Minibinder design against ribosomal protein bS6

The binder covers part of the β-sheet of bS6, a protein of the small ribosomal subunit, along with a neighbouring loop and the end of a helix. It is an 82-residue minibinder that lays helix 3 across the sheet and pairs its own strand with the sheet's edge. All structures and effects on binding described here come from computation, not from experiment.

Target sequence: MALRNYEVTYILDPTLGDDAVEGLKEKFSQNVSSAGGEIQDIKSWGKRRLAYELNGRLEGIYVTMRFDSDTGTAAELRRIMGLSDEVMRSMFVRTN

Starting binder: DEVEEVIEEAESNPYALAIVVKAKEKGNISLETFGLLLDMLGVDVSKLKSDEEYYEVFRIVYRRGKEIVEENGEDIEVEITK

Predicted complex (target, then binder):
């Protein structure tokens, strides 16, 4: 199973408390690692002003996670994030 | 000129330009999505105040990004959700 290099930046609802944010970061990283992927880095940017309003919000909590996984694992994570009300947007980039 | 400053910042990172091109080729992106994409790539877009300014930045960034992608053949895929 070939591993690909992925980076996802996701924007969370700014009203989330720190514990909720950490729980989501752990949930998403576990989706990757439990499927055989490898987490390379998780970078929290904190709350940032948005370029455009999202879901009635002018701010969002930015997180970037770099990971290696097969394409199926990345697709499933994208699906899970899309179903998560807390995730306002995500951008997946594959570089290999 | 605020537009020119944003363009210069985006052009200083050819990787960001390639990502913009690949995102557009994947499907239609709104000016909202374009602004978010630049923001997620670290380009300061807070100076842009109107859809017209965002569109002008997009037009130039996309054109120059296409030149880079055609010259270098980047193997990048981008997916934007929601």
């Amino acid at each position: 199973m070939a591993l690909r290099n992925y980076e996802v930046t996701y924007i969370l609802d700014p009203t989330l408390g720190d514990d909720a944010v950490e729980g989501l970061k752990e949930k998403f990283s576990q989706n990757v690692s439990s499927a055989g992927g490898e987490i390379q880095d998780i970078k929290s940017w904190g709350k940032r002003r948005l370029a455009y309003e999202l879901n009635g919000r002018l701010e969002g909590i930015y997180v970037t996670m770099r990971f290696d996984s097969d394409t199926g694992t990345a697709a499933e994570l994208r699906r899970i994030m899309g179903l998560s009300d807390e995730v306002m947007r995500s951008m997946f980039v594959r570089t290999n | 000129d605020e537009v020119e400053e944003v363009i210069e910042e985006a052009e200083s990172n050819p990787y960001a330009l390639a990502i913009v091109v690949k995102a557009k080729e994947k499907g239609n992106i709104s000016l909202e999505t374009f602004g978010l994409l630049l923001d997620m790539l670290g380009v300061d877009v807070s100076k842009l105040k109107s859809d017209e300014e965002y569109y002008e930045v997009f037009r130039i960034v996309y054109r120059r990004g296409k030149e880079i992608v055609e010259e270098n053949g980047e193997d990048i895929e981008v997916e934007i959700t929601k």

Swaps are always in the binder, and residues of bS6 are marked as the target's. Each mutant is made from the current lead and compared with it, beginning with the starting binder.

Mutant 1. L37→I changes a helix 3 leucine that rests against target M91. The swap is predicted to strengthen binding, and the mutant becomes the current lead. Isoleucine keeps the M91 contact, and binder D39 now reaches target A51, although binder K82 loses several hydrogen bonds. The branched side chain may fit the methionine better, but the contacts give no clear explanation.

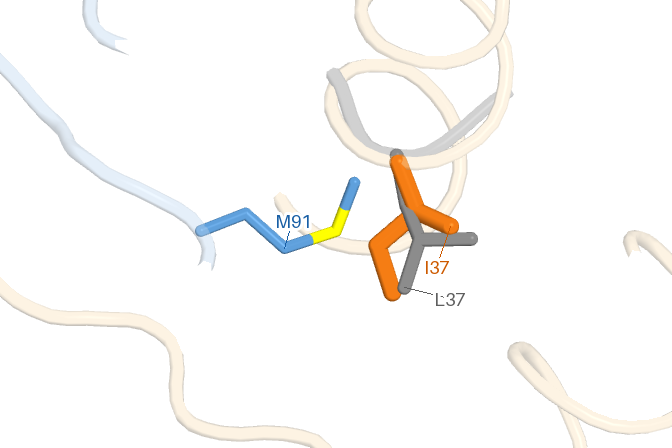
L37→I beside target M91, with the old side chain in gray, the new one in orange and target residues in blue. Here and below, any dashes link polar atoms that lie close in one sampled model; the discussion ignores those that don't recur across predictions.

Mutant 2. E32→K reverses the charge of a helix 3 residue lying against target Y52. Predicted binding is about the same, so the current lead stays. Lysine lies against the same ring, which suggests that the contact depends on the side chain's hydrocarbon stem more than on its charged tip.

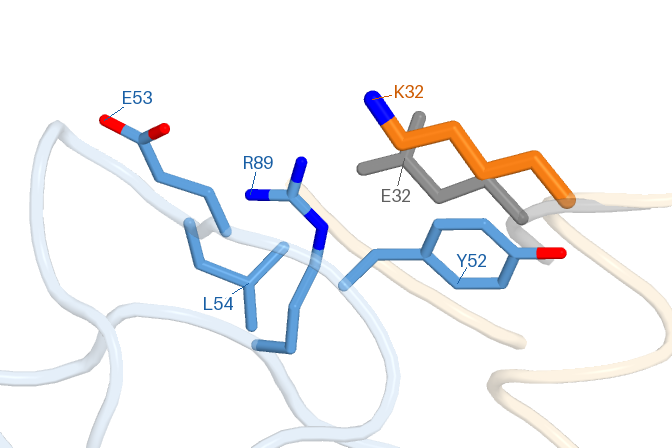
E32→K with target Y52, E53, L54 and R89.

Mutant 3. D39→Q replaces a helix 3 aspartate that forms a salt bridge with target R48, hydrogen-bonds to target Y62 and touches target A51. The mutant performs on a par with the current lead in silico and is set aside. Glutamine gives up the salt bridge and the Y62 hydrogen bond, but bonds to the backbone of target R49 and A51 and lies against target L50, A51 and Y62. One set of polar contacts seems to compensate for the other.

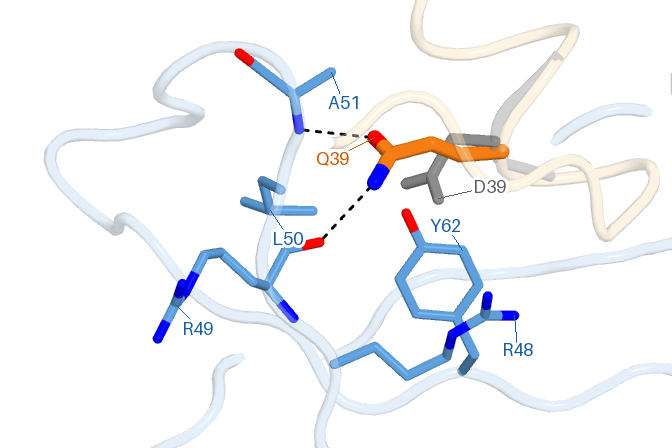
D39→Q with target R48, R49, L50, A51 and Y62.

Mutant 4. L31→E, E32→V and E77→N come together. In helix 3, L31 grazes target Y52 and E32 rests on it, while strand residue E77 holds target R94 through both a backbone hydrogen bond and a salt bridge. By the model, this mutant is far less likely to bind, and it is dropped. No reliable placement on the target emerges. Lost charge pairing or a destabilized helix could be responsible, but the swaps cannot be separated.

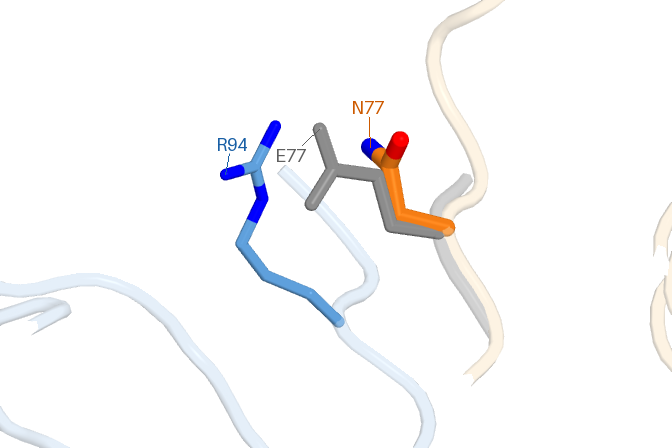
The E77→N swap and target R94.

Mutant 5. E79→P alters a strand residue that touches target R78 and makes a backbone hydrogen bond with target F92. Binding is predicted to be much weaker, and the swap is discarded. The model cannot settle on a bound arrangement. Proline has no backbone NH to donate and fits poorly within a β-strand, so it probably disrupts the pairing with the target's sheet.

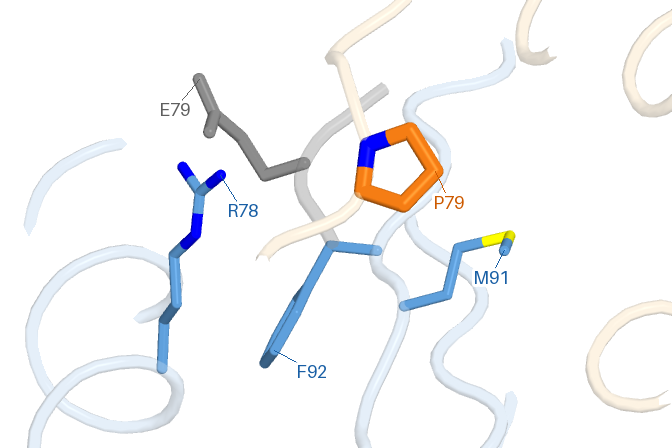
E79→P with target R78, M91 and F92.

Mutant 6. M40→L, E77→R and E79→A are combined. M40, in helix 3, nestles among target T9, I11, S90 and M91, while E77 and E79 pair with target R94 and F92. The mutant underperforms in silico and is not kept. The backbone pairing survives, but leucine no longer reaches target S90, and arginine puts a positive charge beside target R94. Binder D39 also loses its salt bridge and hydrogen bond. Charge repulsion and a less well-filled pocket are both plausible causes.

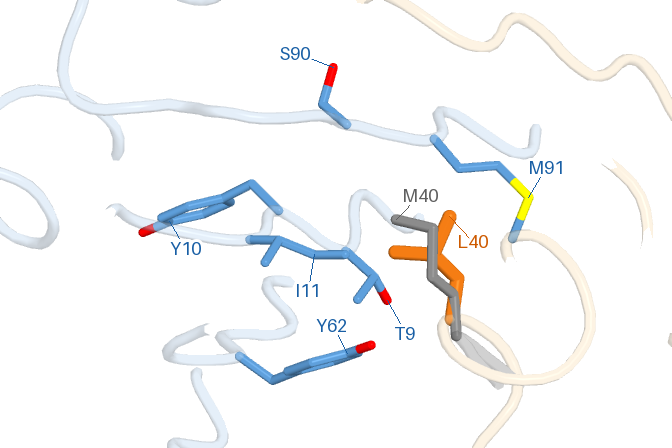
M40→L with target T9, Y10, I11, Y62, S90 and M91.

Mutant 7. I19→M, E32→Q and L41→M change the contacts with target V93, Y52 and M91, respectively. I19 is in helix 2 and the other two are in helix 3. Together the swaps are predicted to impair binding severely, so the current lead stands. There is no trustworthy complex to inspect. The flexible methionines may pack less well than the branched residues they replace, though this mutant cannot assign the blame.

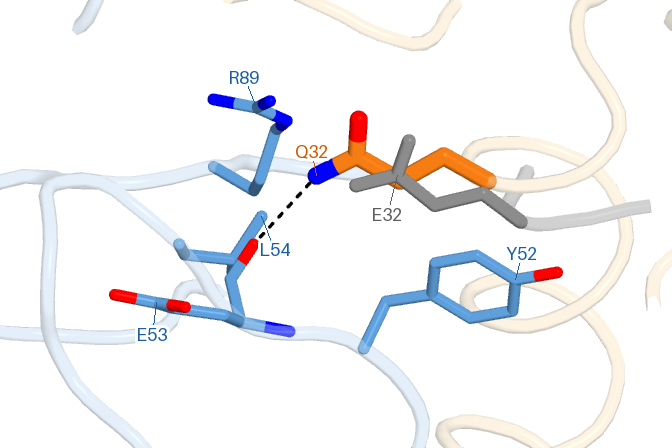
E32→Q, one of this mutant's swaps, with target Y52, E53, L54 and R89.

Mutant 8. E32→Q now appears alone, removing the charge from the residue against target Y52. It makes little difference to predicted binding and is not carried forward. Glutamine keeps the ring contact and adds a hydrogen bond to the backbone of target E53. Since this swap is tolerated, the loss in mutant 7 more likely involves I19→M, L41→M or the combination.

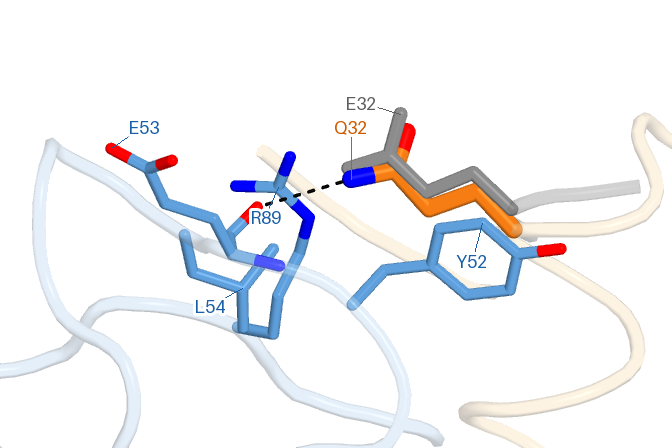
E32→Q as a single swap, with target Y52, E53, L54 and R89.

Mutant 9. T81→S removes a methyl group from a strand residue that touches target R78 and hydrogen-bonds to target S90 through both backbone and side chain. The mutant is predicted to bind more tightly and takes over as the current lead. Serine keeps only the backbone bond, but neighbouring binder K82 regains hydrogen bonds with target S84, V87 and R89. A smaller side chain may let the end of the strand settle more comfortably.

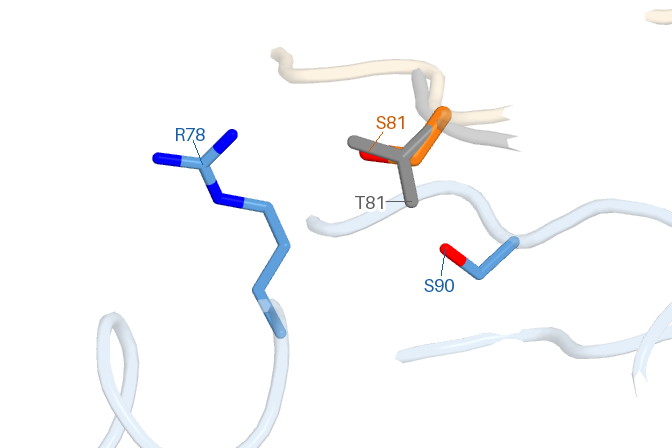
T81→S with target R78 and S90.

Mutant 10. I76→V shortens a loop residue just before the binder's strand, in faint contact with target V93, R94 and T95. The swap is predicted to weaken binding and is left behind. Valine no longer reaches T95. Binder D75 loses its salt bridge with target R94, and binder Y54 leaves target Y52, although binder V43 gains a hydrogen bond to target R48. Isoleucine may help position the loop, so its effect could be largely indirect.

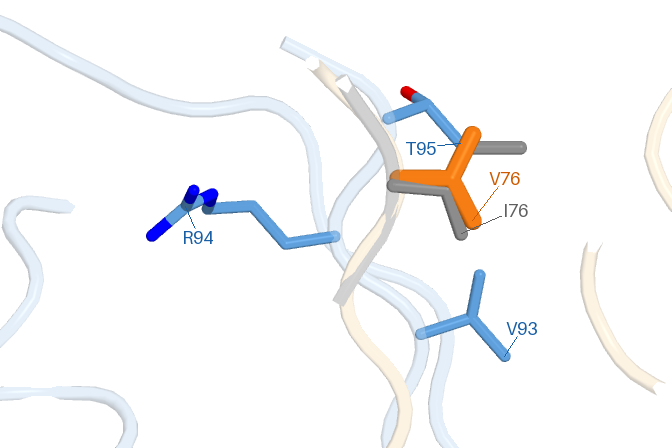
I76→V with target V93, R94 and T95.

Mutant 11. D51→I puts a hydrophobic residue in helix 4, where the aspartate only brushes target Y52 in the current lead. The model finds this mutant less likely to bind, and it goes no further. Isoleucine makes no lasting contact with the target, and binder Y15 slips off target V93. These small changes explain little, though aspartate can hydrogen-bond to the tyrosine, as it does in the starting binder, and isoleucine cannot.

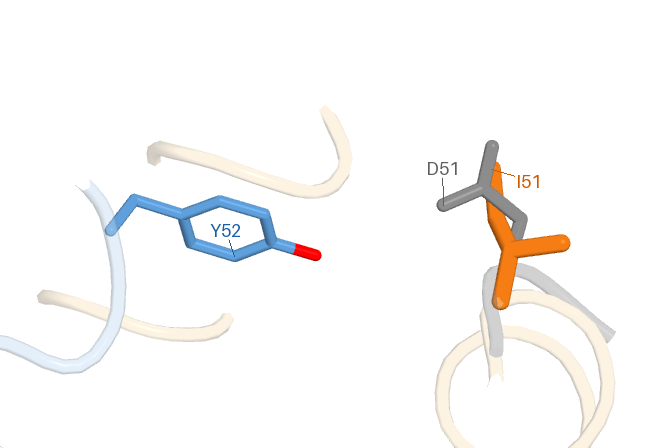
D51→I near target Y52.

Mutant 12. Y15→K replaces a helix 2 tyrosine that hydrogen-bonds to target E7 and leans on target V93 and T95. Predicted binding hardly moves, and the current lead is retained. Lysine forms a salt bridge with E7 but gives up the ring's packing, and binder K82 loses some contacts. The gain and the losses appear to cancel.

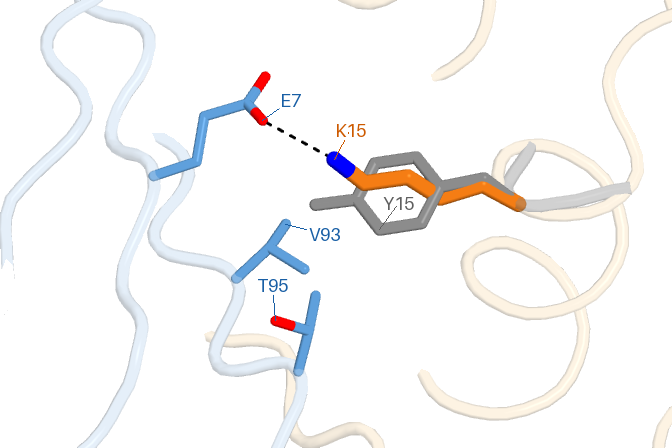
Y15→K with target E7, V93 and T95.

Mutant 13. S81→Y introduces a large ring where serine makes only a backbone hydrogen bond with target S90. The mutant is predicted to bind more weakly, so serine stays. Tyrosine keeps that bond and touches target R78 and F92, but binder E79 loses R78, binder D75 loses its salt bridge with target R94, and binder K82 loses its hydrogen bond to target G82. Extra bulk here probably crowds the strand, consistent with serine being favored over threonine.

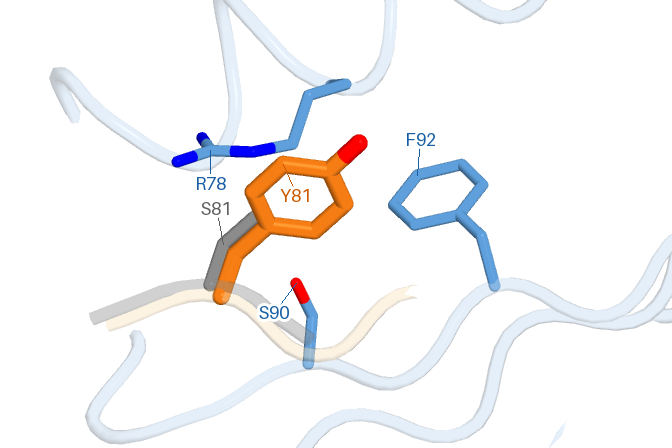
S81→Y with target R78, S90 and F92.

Mutant 14. Y15→K returns alongside G35→A and L41→R, both in helix 3. Y15 contacts target E7, V93 and T95, G35 just skims target A51 and Y52, and L41 sits against target M91. This mutant outperforms the current lead in silico, and all three swaps are carried forward. Arginine keeps the M91 contact and forms a salt bridge with target E7, while alanine meets target Y52 and lysine only grazes target T95. Arginine's long stem and charged tip suit these neighbours, and alanine generally steadies a helix. Y15→K was neutral alone, so the gain probably involves the other swaps, though neither is isolated.

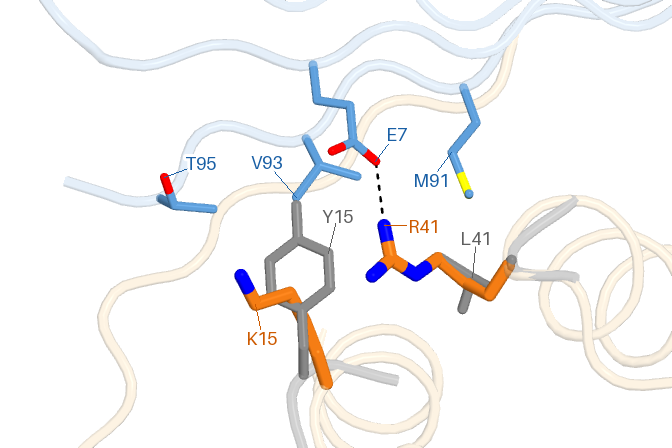
L41→R and Y15→K with target E7, M91, V93 and T95.

Mutant 15. E32→K and D39→Q are joined by E77→D. E32 touches target Y52, D39 bonds to target R48 and Y62, and E77 has its backbone bond and salt bridge with target R94. The combination is predicted to improve binding and becomes the current lead. Lysine stays on Y52, and glutamine again bonds to the backbone of target R49 and A51. Aspartate keeps the backbone bond and contact with R94, but not the salt bridge. The first two swaps were neutral singly on an earlier lead, so the gain could come from E77→D, from the combination or from the changed background.

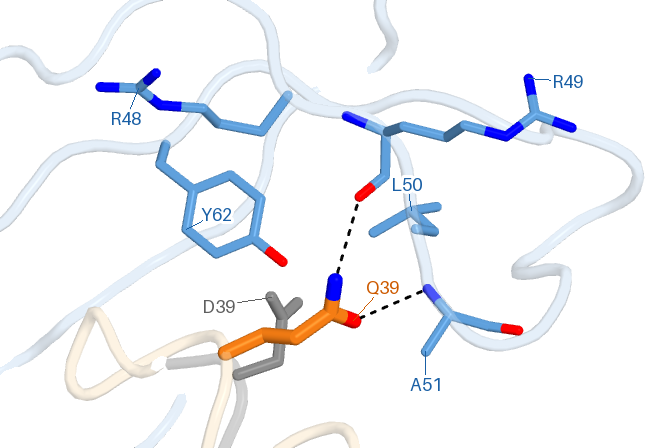
D39→Q, made here with two other swaps, with target R48, R49, L50, A51 and Y62.

Mutant 16. N72→E adds a negative charge in helix 4, at a position with no persistent target contact. In silico the mutant is about level with the current lead, which remains in place. Glutamate also stays clear of the target, which probably explains why it matters so little.

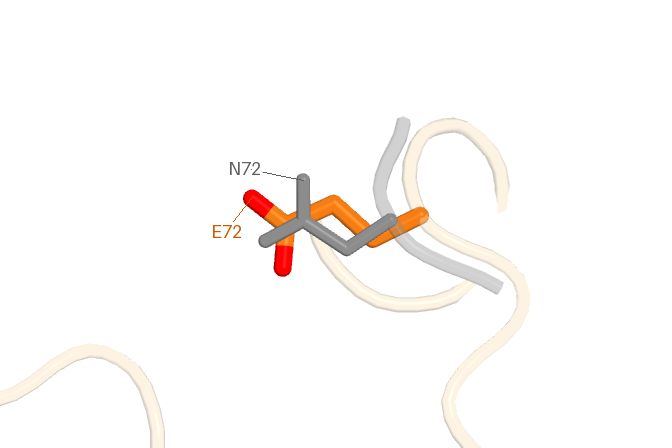
N72→E, with no target residue close enough to be drawn.

Mutant 17. Y54→D, I76→Y and V78→F remove one ring and add two. Y54, in helix 4, lies against target Y52, loop residue I76 lightly touches target V93 and R94, and strand residue V78 rests on target M91. The mutant is predicted to bind far more weakly and is rejected. Aspartate hydrogen-bonds to Y52, tyrosine reaches target T95, and phenylalanine contacts V93 instead of M91. Binder I37 also loses M91, and binder D77 no longer lies against R94. The new rings may disturb the packing around M91, but the loss of Y54 could matter too.

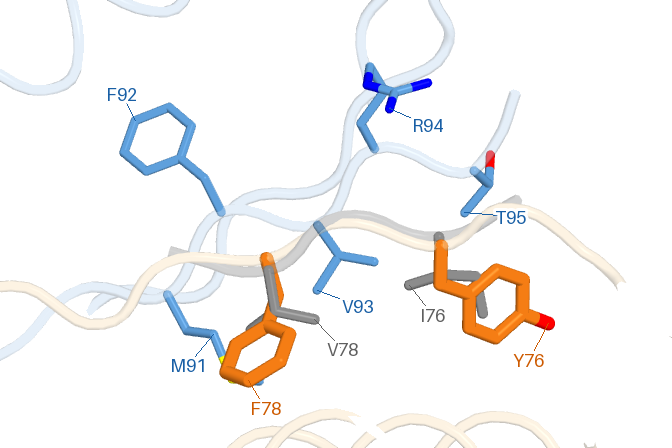
V78→F and I76→Y with target M91, F92, V93, R94 and T95.

Mutant 18. E56→K reverses a charge in helix 4 at a residue that does not steadily touch the target. The swap leaves predicted binding essentially unchanged and is not adopted. Lysine finds no partner on the target either, so the charge here seems unimportant to the interface.

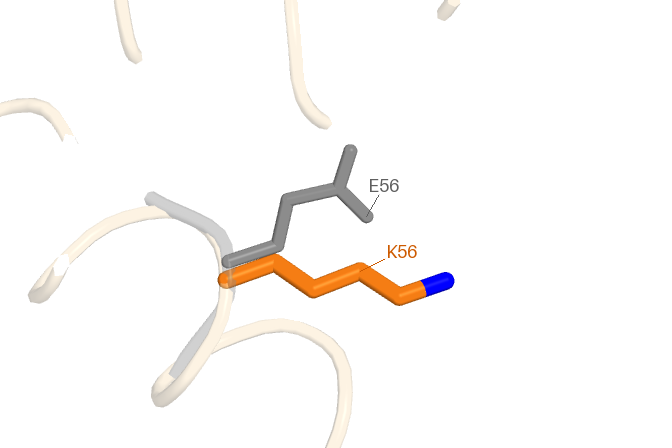
E56→K, with no nearby target residue to show.

The best design overall is mutant 15, which carries Y15→K, E32→K, G35→A, L37→I, D39→Q, L41→R, E77→D and T81→S. It is predicted to bind much more tightly than the starting binder, and its interface is modelled with confidence.

Final binder: DEVEEVIEEAESNPKALAIVVKAKEKGNISLKTFALILQMRGVDVSKLKSDEEYYEVFRIVYRRGKEIVEENGEDIDVEISK

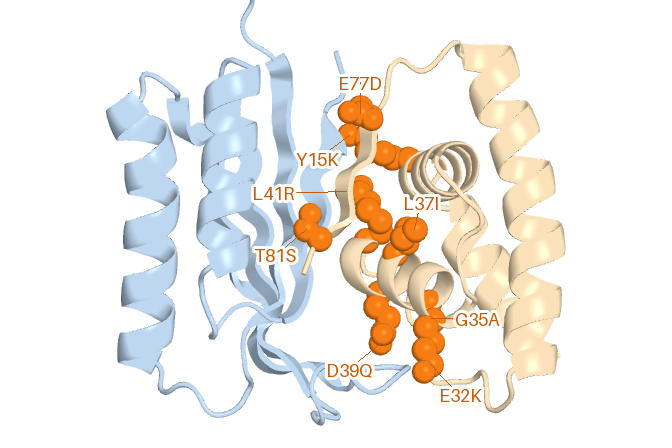
The whole final complex, with the target in pale blue, the binder in pale orange and side chains that differ from the start as orange spheres.

The predictions favor a binder that pairs its strand with the edge of the target's sheet and encloses target M91. Binder positions 77, 79 and 81 make backbone hydrogen bonds with target R94, F92 and S90, and binder K82 holds the backbone at the end of the target's helix. A small residue is preferred at 81, and acidic residues at 75 and 77 suit target R94. Binder I37, M40, V78 and I80 surround M91 with aliphatic side chains, while binder I19 covers target V93. At binder position 41, arginine can both touch M91 and pair with target E7.

On the loop side, target Y52 is met by binder A35, Y54, the polar D51 and a long side chain at 32, where glutamate, glutamine and lysine all serve. Binder position 39 suits a hydrogen-bonding residue, either aspartate or glutamine. Positions 56 and 72 tolerate the charge changes tried.

The predictions argue against proline at binder position 79, a bulky ring at 81, a shorter side chain at 76 and a hydrophobic residue at 51. Less certainly, because these come only from combined swaps, they also disfavor a positive charge facing target R94, aromatic residues at binder positions 76 and 78, and methionines at 19 and 41.